Side-chain replacements in a minibinder for FliL

The target was the flagellar protein FliL from Anaerobiospirillum thomasii.

Target sequence: MFNKLALLCAIPFMTMTANVYAEEVPAADPNALENAMTEQVEVGYFDIKPDIVTNLAQSDSKERLHYVRLKANIMVMDSNDLPLLQEREALIKDTIISILGSKVFSDVNKPTSREEIRSECLQKISDMMYEKDGRNIVQDFLIINFLYQ

Starting binder: SRERRRIIRELIYRFYRNKLAQQPEQGEGPVRPSFAEFRRFVRRYLSEEELRRQWRRLQRIERSRQRFLRRHRQQ

Structure prediction before any mutation:
Amino acid sequence: MFNKLALLCAIPFMTMTANVYAEEVPAADPNALENAMTEQVEVGYFDIKPDIVTNLAQSDSKERLHYVRLKANIMVMDSNDLPLLQEREALIKDTIISILGSKVFSDVNKPTSREEIRSECLQKISDMMYEKDGRNIVQDFLIINFLYQ
Amino acid sequence: SRERRRIIRELIYRFYRNKLAQQPEQGEGPVRPSFAEFRRFVRRYLSEEELRRQWRRLQRIERSRQRFLRRHRQQ
């Protein structure tokens, strides 16, 4: 028993099956958990349309204006949650635009920038959805195309 | 209970997001996780049968996600 010992009451013996399949303990209520895990769900992809086009931040007032074009999707583990993303579409787009608009050209023009942007967008969209809806439905932020000039 | 099921589902999806899902922007990542690592992360709140079913489901989902990315990035 790990961080849920008080919730499950004592499981009196935990080492019985370790030799065959690695160490495991019996679940407190395997039928209840198994029923929850048999629920039929399909993955969903939410297309962010149109592509996001916005200016990058200038590192100084003499730098020419740069801009980016981002084509992306949001992945959810349950396609029944897609209407909730549709309801939040404007906030999702604003979040992405705010993230991109905070970057200067040197932030974008490097090998790691796509992963950094993907990760930041994923985190901030997830946080916004959790704040609004009490649960994190966003599984991944998928960058389809990312161009900058 | 419904709350316990939600917590377990969240752990499984967090493992997928953080460990199993490959991010093309990172290039090839380190060693891919094993079923033993998945079992350790979920803390064995599921039967062995359900652990293996969830593991196969996550692997299937990841293959589908990779096909989605390849298809859409070629367009």

All structures and effects on binding described here were computed, and none was measured in an experiment.

The first mutant was L58N, in helix 3 of the binder, where leucine had only grazed target M77. Predicted affinity was far lower, and the starting design remained the current lead. No reliable binding mode emerged. So light a contact hardly explains the loss, but leucine may support the binder's fold in a way that polar, helix-disfavoring asparagine cannot.

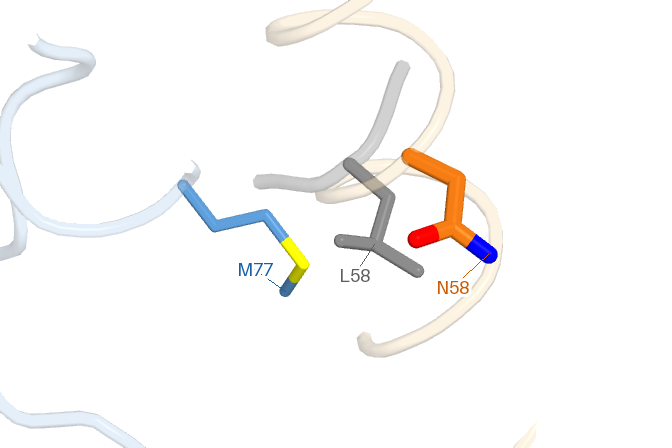
L58N beside target M77, with the old side chain gray, the new one orange and target residues blue. The close-ups each come from a single predicted structure, whose polar contacts are dashed; the text counts only contacts that most of the models share.

R53A and I61V were made together in helix 3. R53 had rested against target T38, and I61 against the hydrophobic target pair V43 and M77. The mutant ranked higher and became the current lead, carrying both replacements forward. A53 had no persistent contact, while V61 kept both partners. The binder shifted: its R17 left target Q139 and hydrogen-bonded to the target V138 backbone, and its L20 reached target R118 and D140. Smaller side chains may have let it settle differently, though neither replacement could be credited alone.

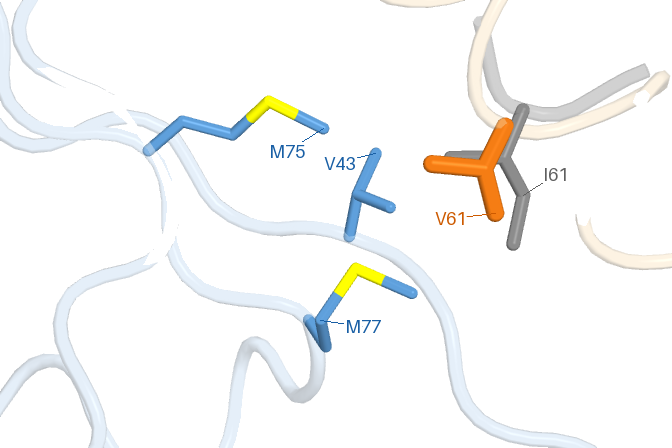
I61V with target V43, M75 and M77, the old binder overlaid on the new pose.

A21L enlarged a helix 1 alanine that had brushed target E115, R118, S119 and L122. The ranking was about the same, so the current lead stayed. Leucine lay against S119 and L122, but the pose moved and binder R17 lost its hydrogen bond to target V138. The gains and losses may have cancelled.

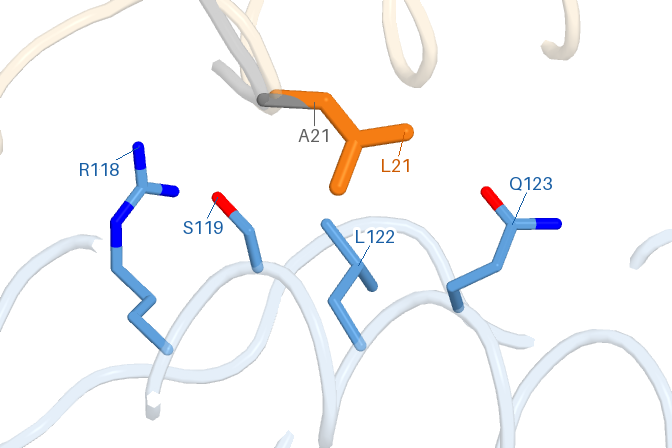
A21L among target R118, S119, L122 and Q123.

The next mutant combined Q54L and R60Q in helix 3. Q54 had lightly touched target T38, and R60 had no regular partner. Predicted affinity hardly moved, and neither replacement was kept. L54 skimmed target A36 and Q60 stayed free. In a shifted pose, binder E10 gained contacts with target R135 and N136, while binder Y16 lost target M77 and Q139, apparently an even trade.

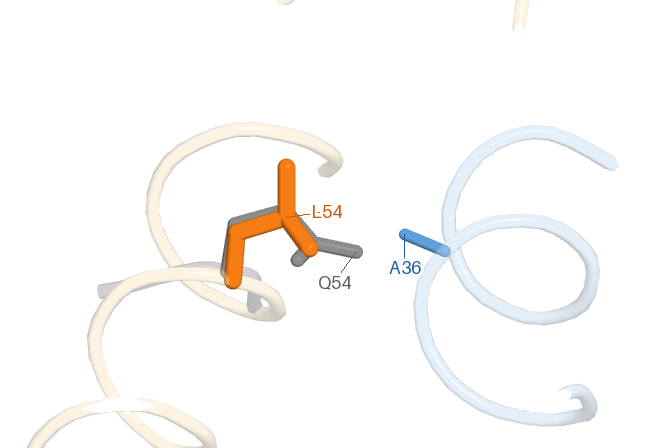
Q54L near target A36, with the old binder superposed on the new pose.

A53Y put a large aromatic ring where the current lead's alanine had made no lasting contact. The mutant was level by the score and was set aside. Tyrosine leaned on target M37 and hydrogen-bonded to its backbone, which suggested that there was room here but little to gain from filling it.

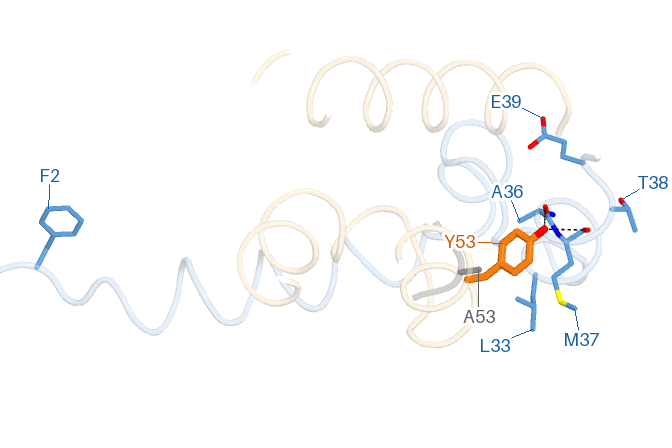
A53Y with target F2, L33, A36, M37, T38 and E39.

F68V replaced a helix 3 ring that had nestled against target Y45, N73 and L142. This mutant was predicted to bind far more weakly and was dropped. Valine still met Y45 and L142 but lost N73, and binder R73 lost its hydrogen bond to the target I143 backbone. A short, branched side chain probably could not cover the surface spanned by phenylalanine, and valine is also less suited to a helix.

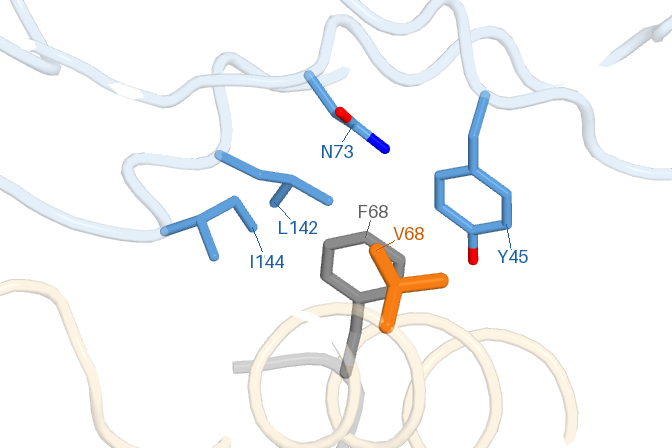
F68V against target Y45, N73, L142 and I144.

R5K exchanged one positive side chain for another early in helix 1, where arginine had no stable partner in the current lead. It was expected neither to help nor to hurt, and was not adopted. Lysine found no partner either, consistent with a conservative change outside the contact surface.

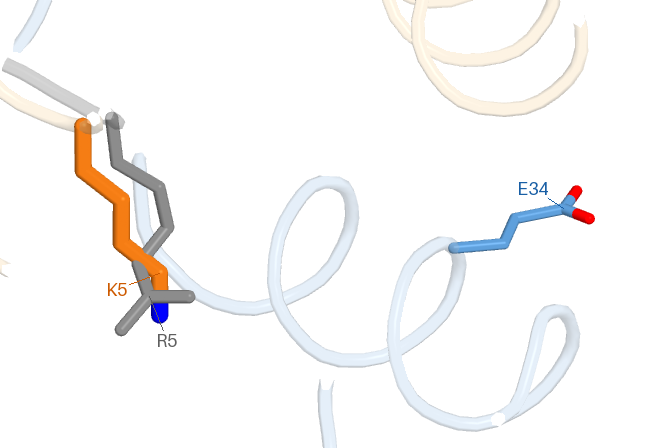
R5K shown with target E34.

Q26A shortened a binder loop residue that had just reached target P111. The mutant ranked alongside the current lead and did not replace it. Alanine made only a glancing contact with target R118, so the glutamine side chain had probably contributed little.

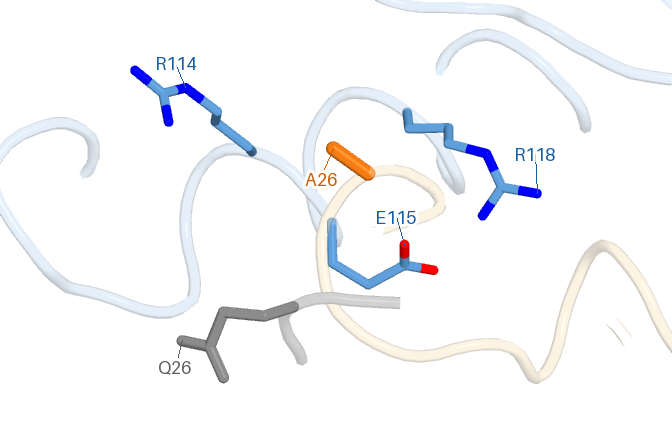
Q26A with target R114, E115 and R118, the old binder aligned to the new pose.

R5T was paired with V61L. Binder R5 had been free of the target, whereas V61 had sat against target V43 and M77. Predicted affinity fell sharply, and both replacements were discarded. T5 grazed target A36 and M37, and L61 retained V43 and M77, but binder Y13 lost its backbone hydrogen bond to target Q139. Leucine, which branches farther from the backbone than valine or isoleucine, may have fitted less well, although an effect of threonine could not be excluded.

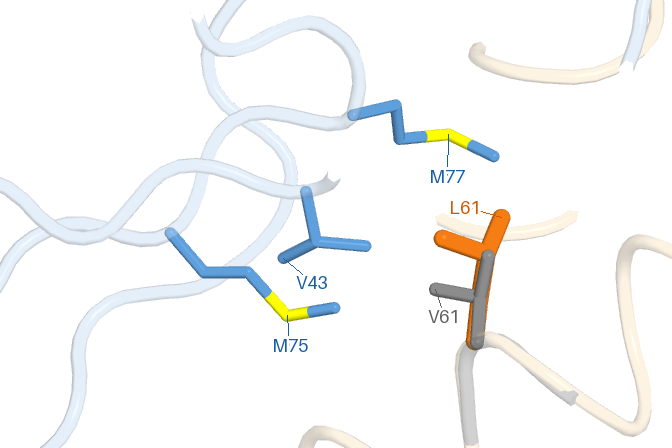
V61L beside target V43, M75 and M77, with the old binder placed on the new pose.

A21S and L58K came next. A21 had been in faint contact with target E115, R118, S119 and L122, and L58 with target M77. The pair was far inferior by the score and was not retained. The complex could not be placed with confidence. The resemblance to L58N pointed toward the loss of leucine, though serine was never tested separately.

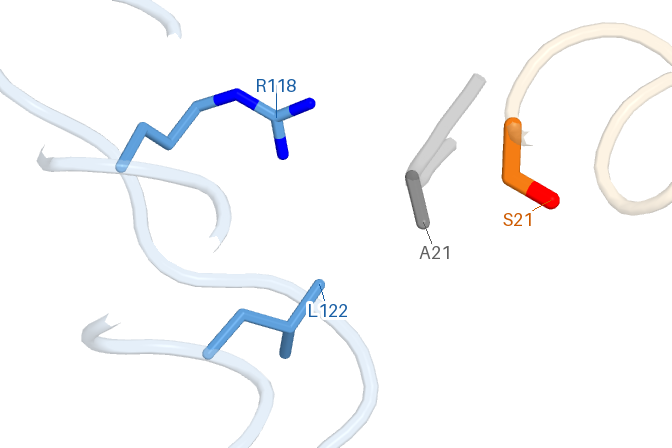
A21S near target R118 and L122, the mutant overlaid on the earlier design's pose.

E28Q and R65H altered two charged binder residues. E28, in a loop, had formed a salt bridge with target R114. R65, in helix 3, had lain along target M75 and L142, formed a salt bridge with target D140 and made a backbone hydrogen bond with target Y45. Together the replacements were expected to hurt badly, and the current lead stood. Q28 only brushed target E115, while H65 touched M75, D140 and L142 without the salt bridge or hydrogen bond. The pose also moved. Losing both charge pairs was a plausible cause, but their shares could not be separated.

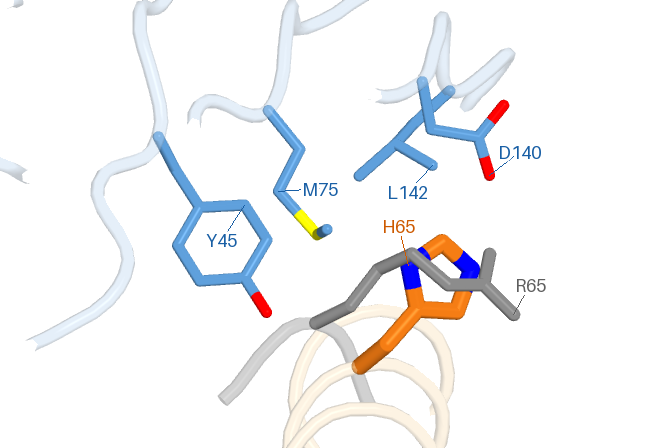
R65H with target Y45, M75, D140 and L142.

R5H revisited the unengaged arginine in helix 1. Predicted affinity was essentially unchanged, and arginine was kept. Histidine contacted target A36 and M37 and hydrogen-bonded to the A36 backbone, while binder R9 and Q54 also reached M37. As with A53Y, extra contacts on this stretch of the target seemed to be worth little.

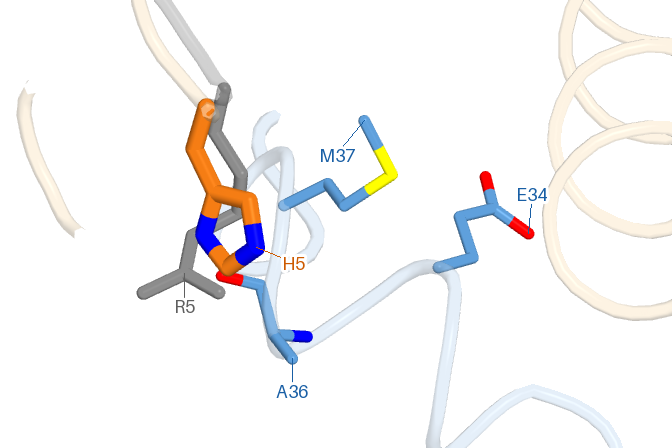
R5H next to target E34, A36 and M37.

E50V and L58M were combined in helix 3, where E50 had no consistent contact and L58 had skimmed target M77. The mutant ranked much lower and was abandoned. V50 met target E34 and M37, and M58 pressed more fully on M77, but the binder shifted and lost the hydrogen bonds from its Y13 to target Q139 and its R17 to target V138. Those losses may have outweighed the new packing. Either replacement could have been responsible.

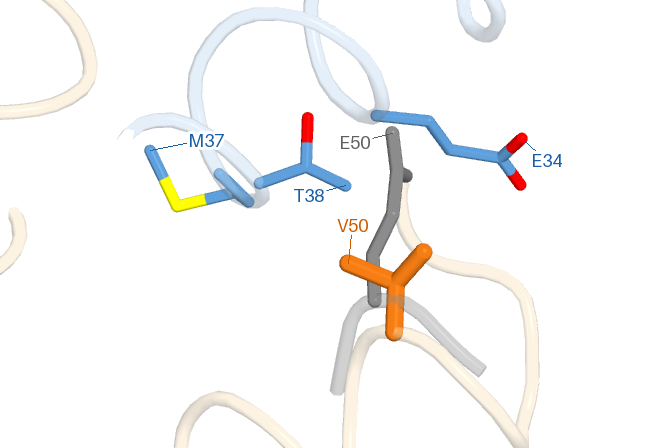
E50V with target E34, M37 and T38, the old binder superposed on the new pose.

E50Y and Q54R placed larger side chains one helical turn apart, replacing the unpartnered E50 and a glutamine that had scarcely reached target T38. Binding was predicted to be much weaker, so the current lead was unchanged. No dependable pose was obtained, leaving no contacts to explain the result. Both mutants lacking E50 had fared poorly, perhaps because its negative charge stabilized an arginine-rich helix, but each also carried another replacement.

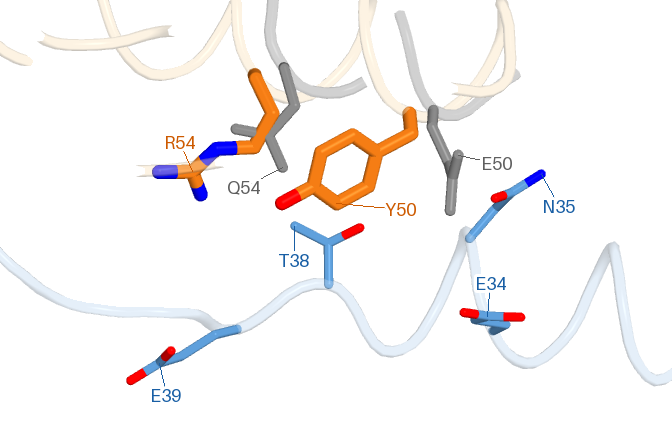
E50Y and Q54R with target E34, N35, T38 and E39, the mutant aligned to the earlier design's pose.

V31I added a methylene group to a binder loop residue that had no sustained contact with the target. This mutant was predicted to bind more tightly and became the current lead. I31 did not engage the target either, but the pose changed. Binder E10 hydrogen-bonded to target N136, and binder Y13 moved off target M77 and onto N136. Binder L20 lost its backbone hydrogen bond to target R118, and binder R9 approached the like-charged target R135. The benefit was presumably indirect, perhaps through packing within the binder that repositioned helix 1.

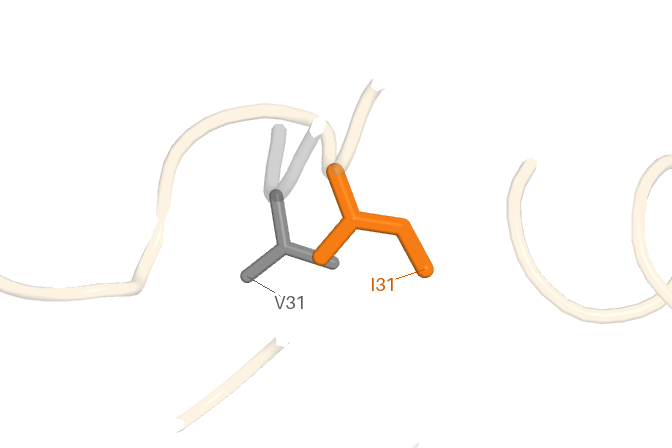
V31I, with no target residue near enough to be drawn.

A36E introduced a negative charge in the binder's helix 2, at an alanine with no steady partner. The mutant scored much like the current lead and was not carried forward. Glutamate also stayed clear of the target, which probably explained the tolerance.

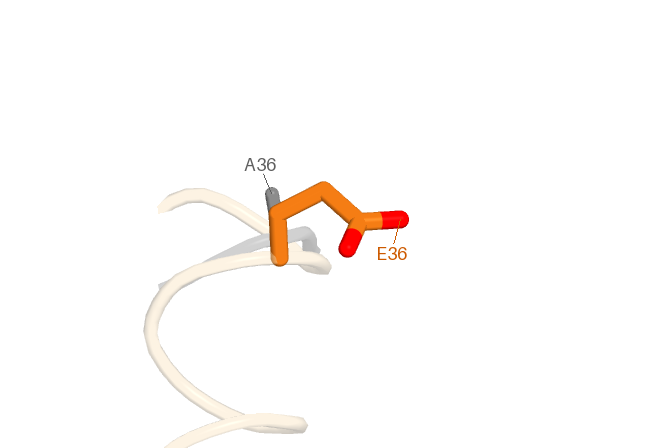
Binder A36E, with no target residue within drawing range.

I12T was tested with Q26G. I12, in helix 1, had lightly met target M77, and Q26, in the loop, had grazed target E115. Predicted affinity was far lower, and neither replacement was taken up. T12 lost its contact, and the G26 backbone hydrogen-bonded to target R118. The binder shifted, and its E10 and Y13 lost the contacts with target N136 that had accompanied V31I. A polar residue at 12 may have weakened helix packing, or glycine may have loosened the loop.

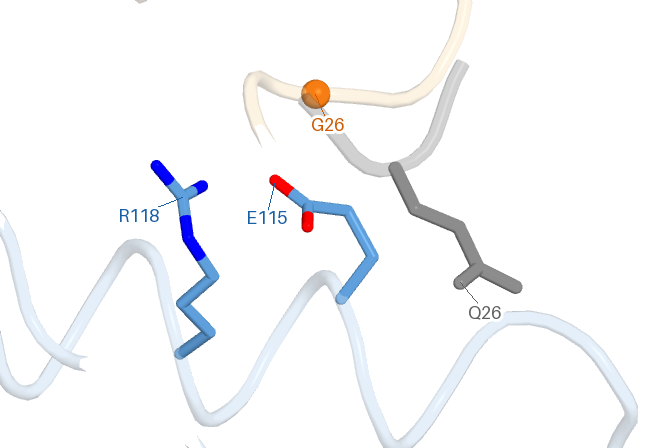
Q26G with target E115 and R118, the old binder overlaid on the new pose.

The best design overall was the V31I mutant, which also carried R53A and I61V. It ranked far higher than the starting design, and its interface was predicted with confidence.

Final binder: SRERRRIIRELIYRFYRNKLAQQPEQGEGPIRPSFAEFRRFVRRYLSEEELRAQWRRLQRVERSRQRFLRRHRQQ

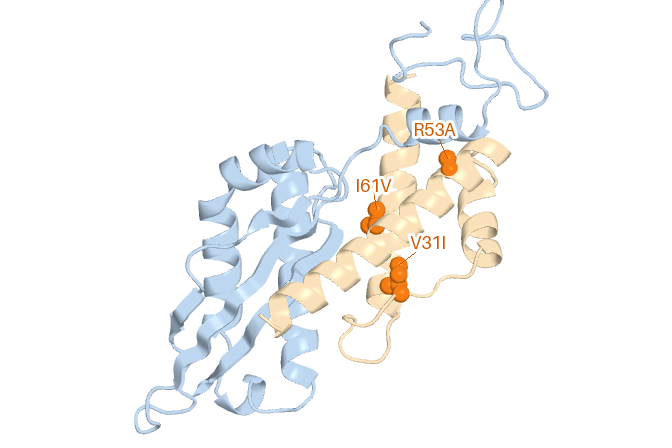
The whole final complex, with the target pale blue, the binder pale orange and side chains that differ from the start as orange spheres.

The predictions favored a binder that covers the target's strands with hydrophobic side chains from helix 3. Position 68 preferred phenylalanine over valine against target Y45, N73 and L142, the clearest single-replacement evidence at the interface. A compact, branched residue at 61 suited target V43 and M77. Binder L69 and H72 extended this surface over target L142 and I144, though neither was varied.

Polar contacts surrounded that patch. The favored design kept a long positive side chain at 65 for target D140 and a negative one at 28 for target R114. In helix 1, E10 hydrogen-bonded to target N136, Y13 lay along target N136 through Q139, Y16 covered target M75 and Q139, and R17 hydrogen-bonded to target Q123 and S126. These helix 1 roles rested on the modelled structure alone.

The predictions argued against shrinking F68, removing both salt bridges at 28 and 65, or replacing L58, since every mutant lacking that leucine ranked far lower despite its slight contact with the target. Replacing E50, and the pairs R5T with V61L and I12T with Q26G, were also disfavored, with the individual causes unresolved. Added contacts around target A36 and M37 brought no predicted gain, whereas isoleucine at 31 was favored without touching the target at all.